# Tuning an antibody against a DUF4352 protein

The target is a DUF4352 domain-containing protein from Bacillales: MKSKLLRSVIGGTLLLTLTACGDAEVQKVNGEKQEESAPKEETTQPEFYKLGETISVDGMEVTVHSASWGTPVAGVEPQGGKVLRLEVTATNNSSDNGFIDSTEFDVATPDGTMAEEYFGNDDANMFGGEIKKSKQIKGVLEFDVTEADFYEVYYEPSFTLKENAEVKWKVEKSEVK

The starting binder is an antibody Fv: VH: QVQLQESGPGLVKPSETLSLTCTVSGFSVSFALWHWVRQAPGKGLEWLGVIDNDGNTKYNTPFTSRLTISVDTSKNQFSLKLSSVTAADTAVYYCARELGRVIDHWGQGTLVTVSS VL: EIVLTQSPDFQSVTPKEKVTITCRASQSIGKSLHWYQQKPDQSPKLLIKHPSTLESGIPSRFSGSGSGTDFTLTINSLEAEDAATYYCQQNYDFPYTFGQGTKLEIK

Here is the predicted structure of the unmutated complex.
């Protein structure tokens, strides 16, 4: 993603070294995980997280739980032939209200092509909003994709100017139900 | 329900420092980007700069030597200082929130006049 | 720096007519283009984002389109309350920039 903003963060419970409570620094995960530390350690953050793993960005905890093939809406056919449907949870464990939005997420196929959002289903891509302290939201993202061996799901927090702030999950085709 | 309120002196003498504060209510400064934009009388909008919750900034090129934007997360405020002002710095100054990769809310604006 | 050039600079328009305002970027900016309305003595107000998504509360007579370098704001069946200055804005890269503005007056 061309981003005027770059940031990184760590999910899961621990994070890391930045504080005694394991806060994570958001950073781009491209190539950073040569040694697989749990998604909880910023300095050894994996290149990709697995479905179900939680990352934390300044107390905003994000999980991509599952992937499935969405049902195309009649008359709104995906150009790539498939709808990738992702179930996501965000939990605000910061000290104040927070925000997350579907526009902070992207999907890429193995050839590096960024997928467009699929807007045919009314319940998809409306994920987001203000999250009160200690509360969570759940939602669905849908993307117009070609069938591929895996998908990269990117989360890039929109609230930071740090470089390399994106976090990503890898979704193998065999995991898409 | 986010509200942004600019405050500070409306009159500043040439060569002095213009200082403004934006007080944010109904939303945490930690989860958005915070901008200053100005508009000279009868002119268009001019982006000045942006700050995140960790104090990282980006400034518009003409202002890099004179502009300081800072954030105080404990007060849920961010501020602007513009040094060595001249009459060309007379403008309405707006603070604004960028949420979800778009500037979606603006303060009411405050006119700052630079005059002897 | 990415320059946004709006056209026209000024237009006087009869109510109920269609208005088209264009914004051209000096390089591709993808969909990182947003439209603001500013009425006299008021703050700018977000109208359309990402350049085709209407902000909540904006009348459906407003629409936006485009990607890359060429973007269009359309007002179908103009209303008297639409007299304002309209700005496009890009956040593809720093520094953020605005177009020079398009002032619409209603006859």
């Amino acid at each position: 993603m061309k981003s005027k903003l770059l940031r990184s963060v760590i999910g899961g419970t621990l994070l890391l070294t930045l504080t005694a409570c394991g806060d994570a620094e958001v950073q781009k995960v491209n190539g950073e995980k040569q040694e697989e530390s749990a998604p909880k350690e910023e300095t050894t953050q994996p290149e990709f997280y697995k479905l179900g793993e939680t990352i934390s960005v300044d107390g905003m905890e994000v999980t991509v739980h599952s992937a499935s093939w969405g049902t195309p809406v009649a008359g709104v056919e995906p150009q790539g032939g498939k709808v990738l449907r992702l179930e996501v949870t965000a939990t605000n464990n910061s000290s104040d209200n927070g925000f997350i939005d579907s526009t902070e997420f992207d999907v890429a196929t193995p050839d590096g092509t960024m997928a467009e959002e699929y807007f045919g289903n009314d319940d998809a891509n409306m994920f987001g909003g203000e999250i009160k302290k200690s509360k969570q939201i759940k939602g669905v993202l849908e993307f117009d994709v070609t069938e591929a061996d895996f998908y990269e799901v990117y989360y890039e927090p929109s609230f930071t100017l740090k470089e390399n702030a994106e976090v990503k999950w890898k979704v193998e085709k065999s995991e898409v139900k | 329900q986010v509200q942004l309120q600019e405050s500070g002196p409306g009159l500043v003498k040439p060569s002095e420092t213009l200082s403004l504060t934006c007080t944010v209510s109904g939303f945490s400064v930690s989860f958005a980007l915070w901008h200053w934009v100005r508009q000279a009388p009868g002119k268009g909008l001019e982006w000045l700069g942006v700050i995140d919750n960790d104090g990282n900034t980006k400034y518009n090129t003409p202002f890099t030597s004179r502009l300081t934007i800072s954030v105080d997360t404990s007060k849920n405020q961010f501020s602007l200082k513009l040094s060595s002002v001249t009459a060309a710095d007379t403008a309405v100054y707006y603070c604004a929130r960028e949420l979800g990769r778009v500037i979606d809310h603006w303060g009411q604006g405050t006119l700052v006049t630079v005059s002897s | 720096e990415i320059v946004l050039t709006q056209s026209p600079d000024f237009q006087s328009v009869t109510p109920k007519e269609k208005v088209t305002i264009t914004c051209r970027a000096s390089q591709s900016i993808g969909k990182s283009l947003h439209w603001y309305q500013q009425k006299p003595d008021q703050s700018p107000k977000l109208l359309i984002k990402h350049p085709s998504t209407l902000e909540s509360g904006i009348p459906s007579r407003f629409s936006g389109s485009g990607s890359g370098t060429d973007f269009t704001l359309t007002i179908n069946s103009l209303e008297a309350e639409d007299a304002a200055t309209y700005y496009c804005q890009q956040n593809y890269d720093f520094p953020y920039t605005f177009g020079q503005g398009t002032k619409l007056e209603i006859k």

Antibody residues carry HC or LC for the heavy or light chain, and unprefixed residues belong to the target. Numbering is sequential along each chain. Nothing here is measured: all structures and effects on binding are model predictions.

The site includes a target strand around F99 and a loop running from E156 to K162. In the starting design, HC F31 sits against M60, S94, N97, G98 and F159, while HC L33 meets F159, T160 and L161. CDR-H2 gathers around L161, and CDR-H3 reaches F99, E156 and S158. Each variant is built on the current lead, the best design so far.

1. What does HC R101N do in CDR-H3? The modelled interaction gets weaker, so the starting design stays. Arginine forms a salt bridge with E156, hydrogen-bonds to its backbone and rests against S158. Asparagine only grazes K2, T103 and S158, and the pose shifts. It is probably too short to engage this surface.

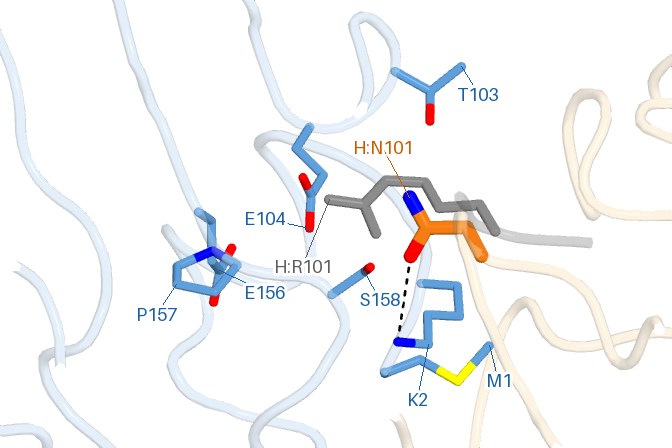
HC R101N near target T103, E156 and S158, with the old side chain gray, the new one orange and target residues blue. The close-ups each come from a single predicted structure, whose polar contacts are dashed; some don't hold up in repeat predictions, and the text doesn't count them.

2. How does HC D52S fare in CDR-H2? It weakens the modelled interaction and is dropped. Aspartate hydrogen-bonds to T160 and the backbone of L161, whereas serine merely lies against L161. The antibody shifts, and HC L33 loses its packing with T160, suggesting that the carboxylate helps hold the target loop in position.

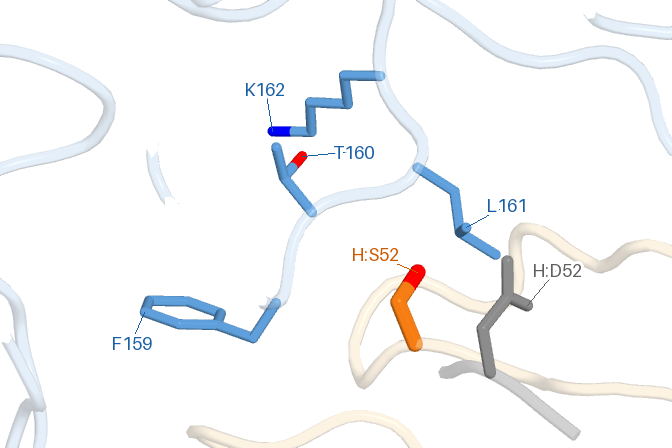
HC D52S beside target F159, T160, L161 and K162.

3. What happens when HC G26R joins LC N91Q and LC F94W? Predicted binding is weaker, and none is kept. In CDR-H1, arginine only brushes E130, as glycine already does. In CDR-L3, glutamine loses a faint contact with K4, while tryptophan meets L161 just as phenylalanine does. The pose moves and the extra bulk finds no new partners, but no single mutation can be blamed.

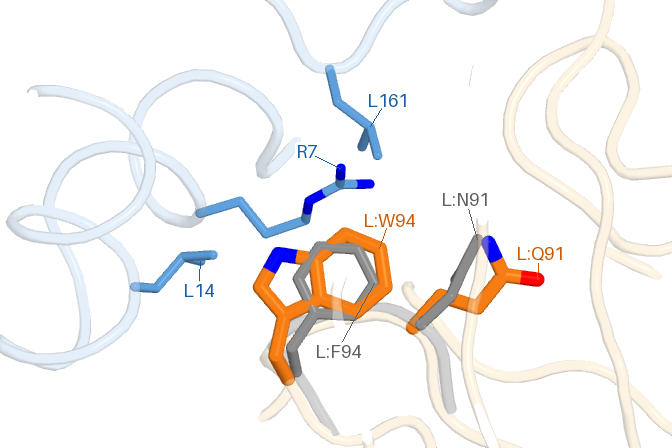
LC F94W and LC N91Q with target R7, L14 and L161, the old binder overlaid on the new pose.

4. What comes of combining HC N53S, HC G100L and LC P51A? The modelled interaction gets stronger, and all three enter the current lead. In CDR-H3, a glycine that skims the target becomes a leucine packed against F99, I100 and D101. Neither HC S53 nor LC A51 makes a steady contact, so the added hydrophobic packing is the likeliest explanation, though it is not tested alone. The gain comes despite HC R101 losing its salt bridge with E156.

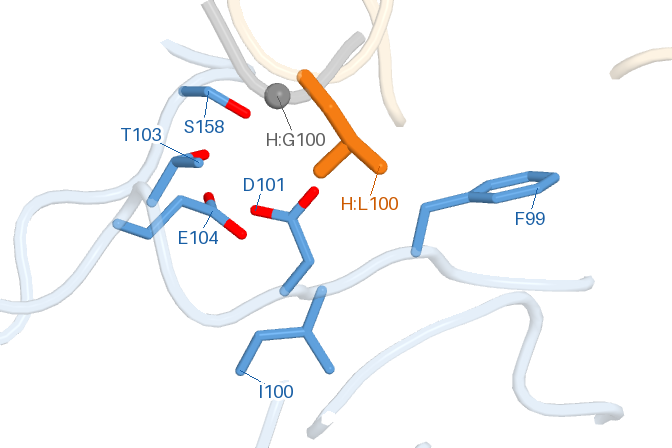
HC G100L beside target F99, I100 and D101.

5. Where do HC S30N, HC D54S and HC L100G take the design? Toward a weaker modelled interaction, so the current lead stands. Glycine gives up the leucine's packing along F99 to D101. HC S54 trades a salt bridge with K162 for a hydrogen bond, while removing a negative charge near D58, and HC N30 just brushes F159. The pose shifts and CDR-H1 picks up other contacts, which apparently cannot offset the losses.

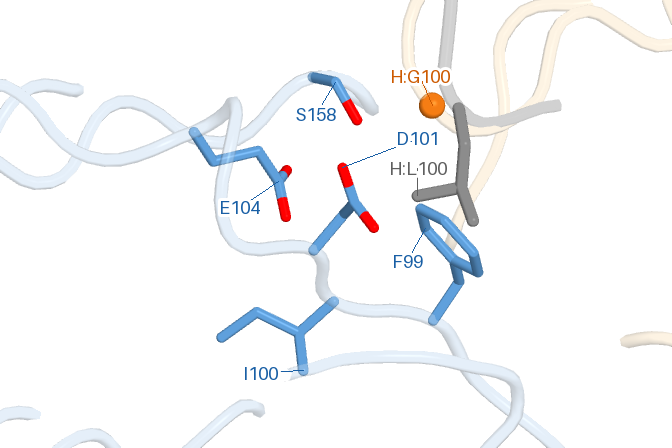
HC L100G beside target F99, I100 and D101.

6. What about HC F31H, HC L33N and HC L99V together? The modelled interaction becomes far weaker, and the variant is set aside. The original side chains cover hydrophobic target residues including M60, F99, F159 and L161. The variant cannot be placed reliably, so its contacts are unknown. More polar or shorter side chains plausibly suit this greasy surface poorly.

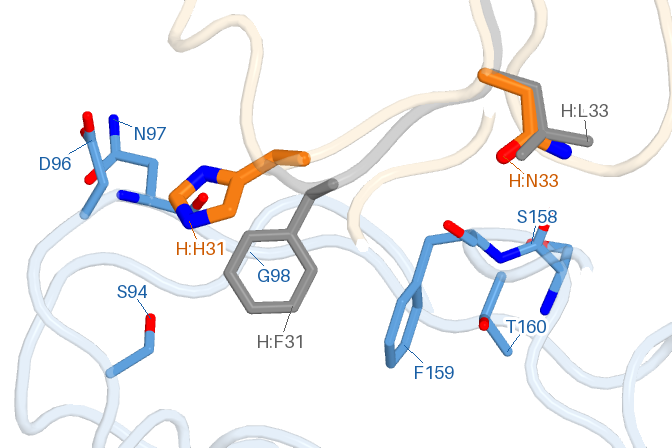
HC F31H and HC L33N overlaid on the earlier pose, near target S94, N97, G98, F159 and T160.

7. How does CDR-H1 respond to HC S28D with HC L33H? Predicted binding weakens sharply, and neither is retained. In the current lead, HC S28 hydrogen-bonds to D96 and HC L33 lies against F159 to L161. The variant has no dependable pose. Aspartate might repel D96, and histidine might fit the leucine's space badly, but these possibilities cannot be separated.

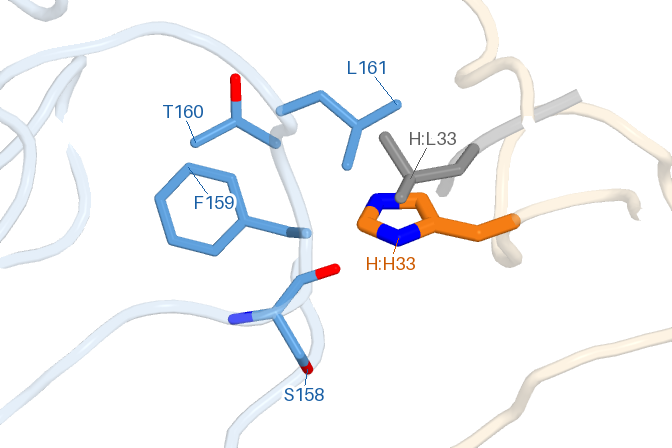
HC L33H with target S158, F159, T160 and L161.

8. What is the effect of HC V29L alone? It strengthens the modelled interaction and joins the current lead. Neither valine nor leucine at this CDR-H1 position holds a steady contact with the target, so contacts do not explain the result. Leucine may support the antibody loop from within.

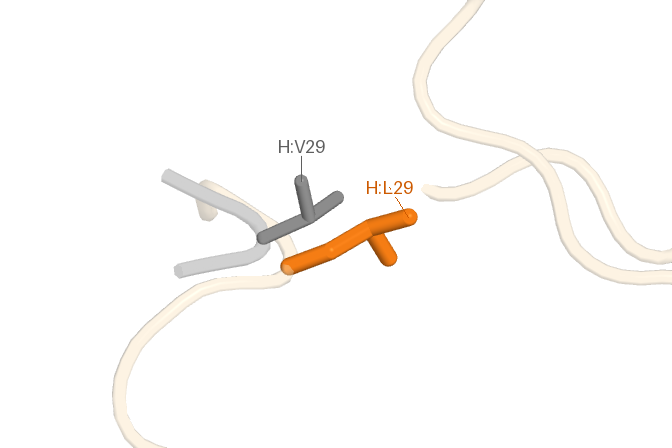
HC V29L, with no target residue close enough to draw.

9. What do LC I29V and LC G30Y bring to CDR-L1? The modelled interaction is about the same, and the current lead stays. Neither position engages the target steadily before or after, which probably explains why even a new aromatic ring matters little. Elsewhere, HC F31 loses its packing with N97.

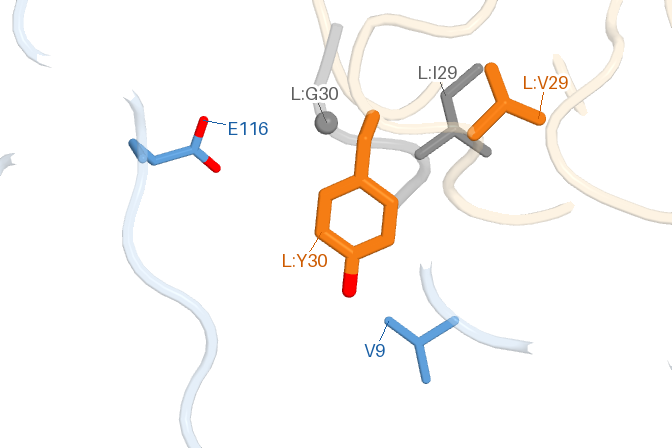
LC G30Y and LC I29V with target V9 and E116.

10. How does pairing HC F27T with HC R101W turn out? The modelled interaction grows stronger, and both are carried forward. Threonine gives up the phenylalanine's contact with F99. Tryptophan loses arginine's hydrogen bond to the E156 backbone but keeps the packing with M1, E156 and S158. It also spreads onto T103, E104 and P157, hydrogen-bonding to the side chain and backbone of T103, while HC L100 gains contact with E104. The broad ring seems to suit this surface, although the gain belongs to the pair.

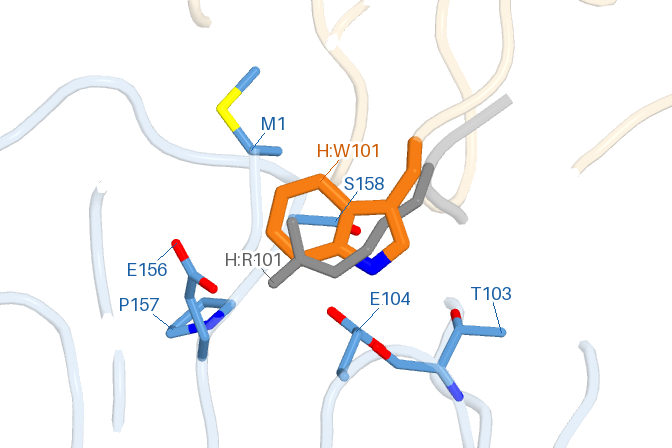
HC R101W among target M1, T103, E104, E156, P157 and S158.

11. What follows from LC D93E in CDR-L3? Predicted binding is essentially unchanged, so the aspartate stays. It forms a salt bridge with R7, while the longer glutamate finds no steady partner. Neighbouring backbone hydrogen bonds to M1 and S3 also disappear, suggesting that this edge of the interface contributes little.

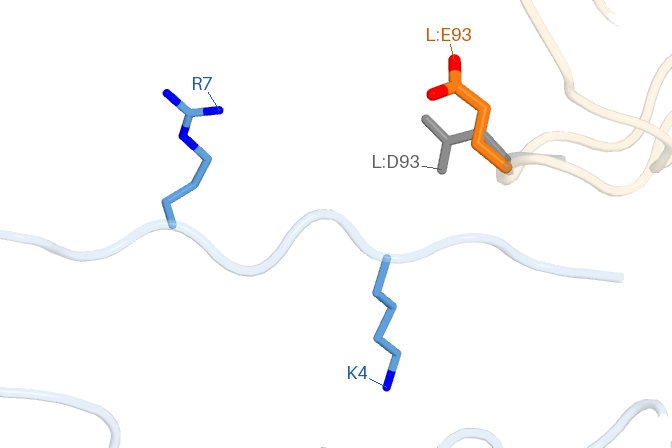
LC D93E near target K4 and R7.

12. And LC D93S together with LC F94Y? The modelled interaction holds about level, leaving the current lead in place. Serine drops the R7 salt bridge, and tyrosine keeps the contact with L161 but not M1. Again the bridge looks dispensable, and either aromatic ring appears adequate beside L161.

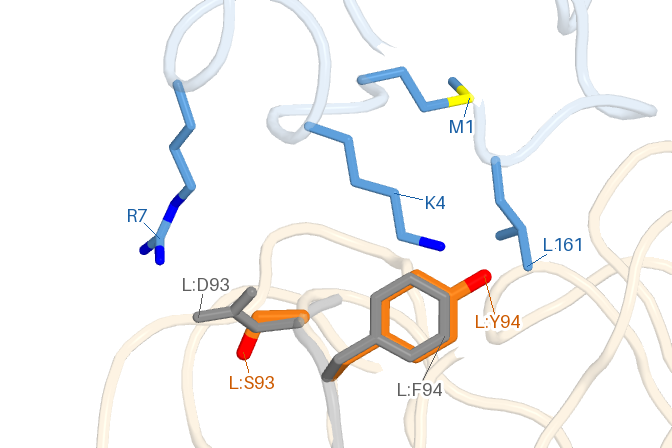
LC F94Y and LC D93S with target M1, K4, R7 and L161.

13. What results from HC F31L plus HC L33S? A far weaker modelled interaction, and both are discarded. HC L31 reaches F99 but leaves the phenylalanine's whole patch, including M60 and F159. HC S33 has no steady contact where leucine covers F159 to L161. The smaller side chains probably leave the centre of the interface underfilled.

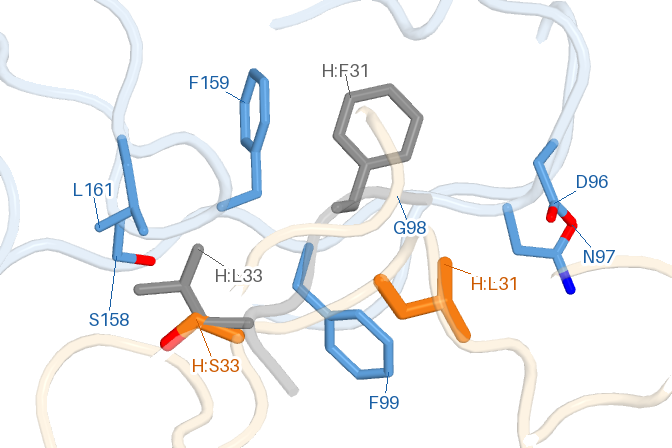
HC F31L and HC L33S near target N97, G98, F99, F159 and L161.

14. How do HC S30H and HC L33W compare with the current lead? They make the modelled interaction far weaker and are not adopted. Histidine preserves serine's hydrogen bond to D96. Tryptophan keeps the leucine's partners and adds hydrogen bonds to the backbone of S158 and F159, so these local contacts do not explain the drop. Its bulk may disturb the wider fit, since HC K58 loses L161 and HC W101 loses a hydrogen bond to T103.

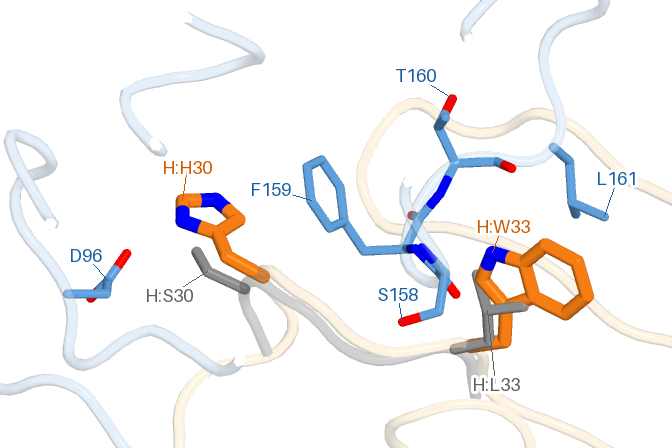
HC L33W and HC S30H with target D96, S158, F159, T160 and L161.

The best design overall is variant 10, predicted to bind far more strongly than the start. It carries HC F27T, HC V29L, HC N53S, HC G100L, HC R101W and LC P51A.

Its sequence is: VH: QVQLQESGPGLVKPSETLSLTCTVSGTSLSFALWHWVRQAPGKGLEWLGVIDSDGNTKYNTPFTSRLTISVDTSKNQFSLKLSSVTAADTAVYYCARELLWVIDHWGQGTLVTVSS VL: EIVLTQSPDFQSVTPKEKVTITCRASQSIGKSLHWYQQKPDQSPKLLIKHASTLESGIPSRFSGSGSGTDFTLTINSLEAEDAATYYCQQNYDFPYTFGQGTKLEIK

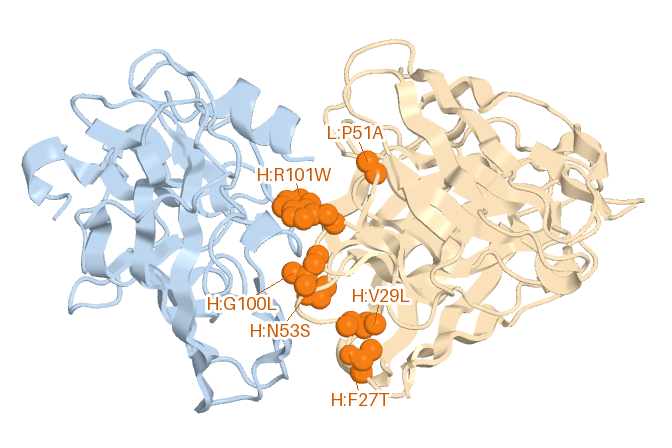
The final complex, with the target pale blue, the binder pale orange and side chains that differ from the start as orange spheres.

For this target, the predictions favor well-fitted hydrophobic packing from the heavy chain. That means an aromatic HC F31 against M60 and F159, and a medium-sized aliphatic HC L33 against F159 to L161. In CDR-H3, they favor HC L99 and HC L100 along the F99 strand, with the broad HC W101 between T103 and the E156 loop. HC D52 supplies a polar anchor at T160 and L161, and HC L29 is preferred to valine without steadily touching the target.

The predictions argue against short side chains in place of HC L100 or HC W101, and against serine in place of HC D52. Above all, they discourage replacing HC L33: every variant that does so has far weaker modelled binding, although each carries other mutations too. The light chain is more tolerant at LC I29, LC G30 and LC D93, where the tested changes make little predicted difference.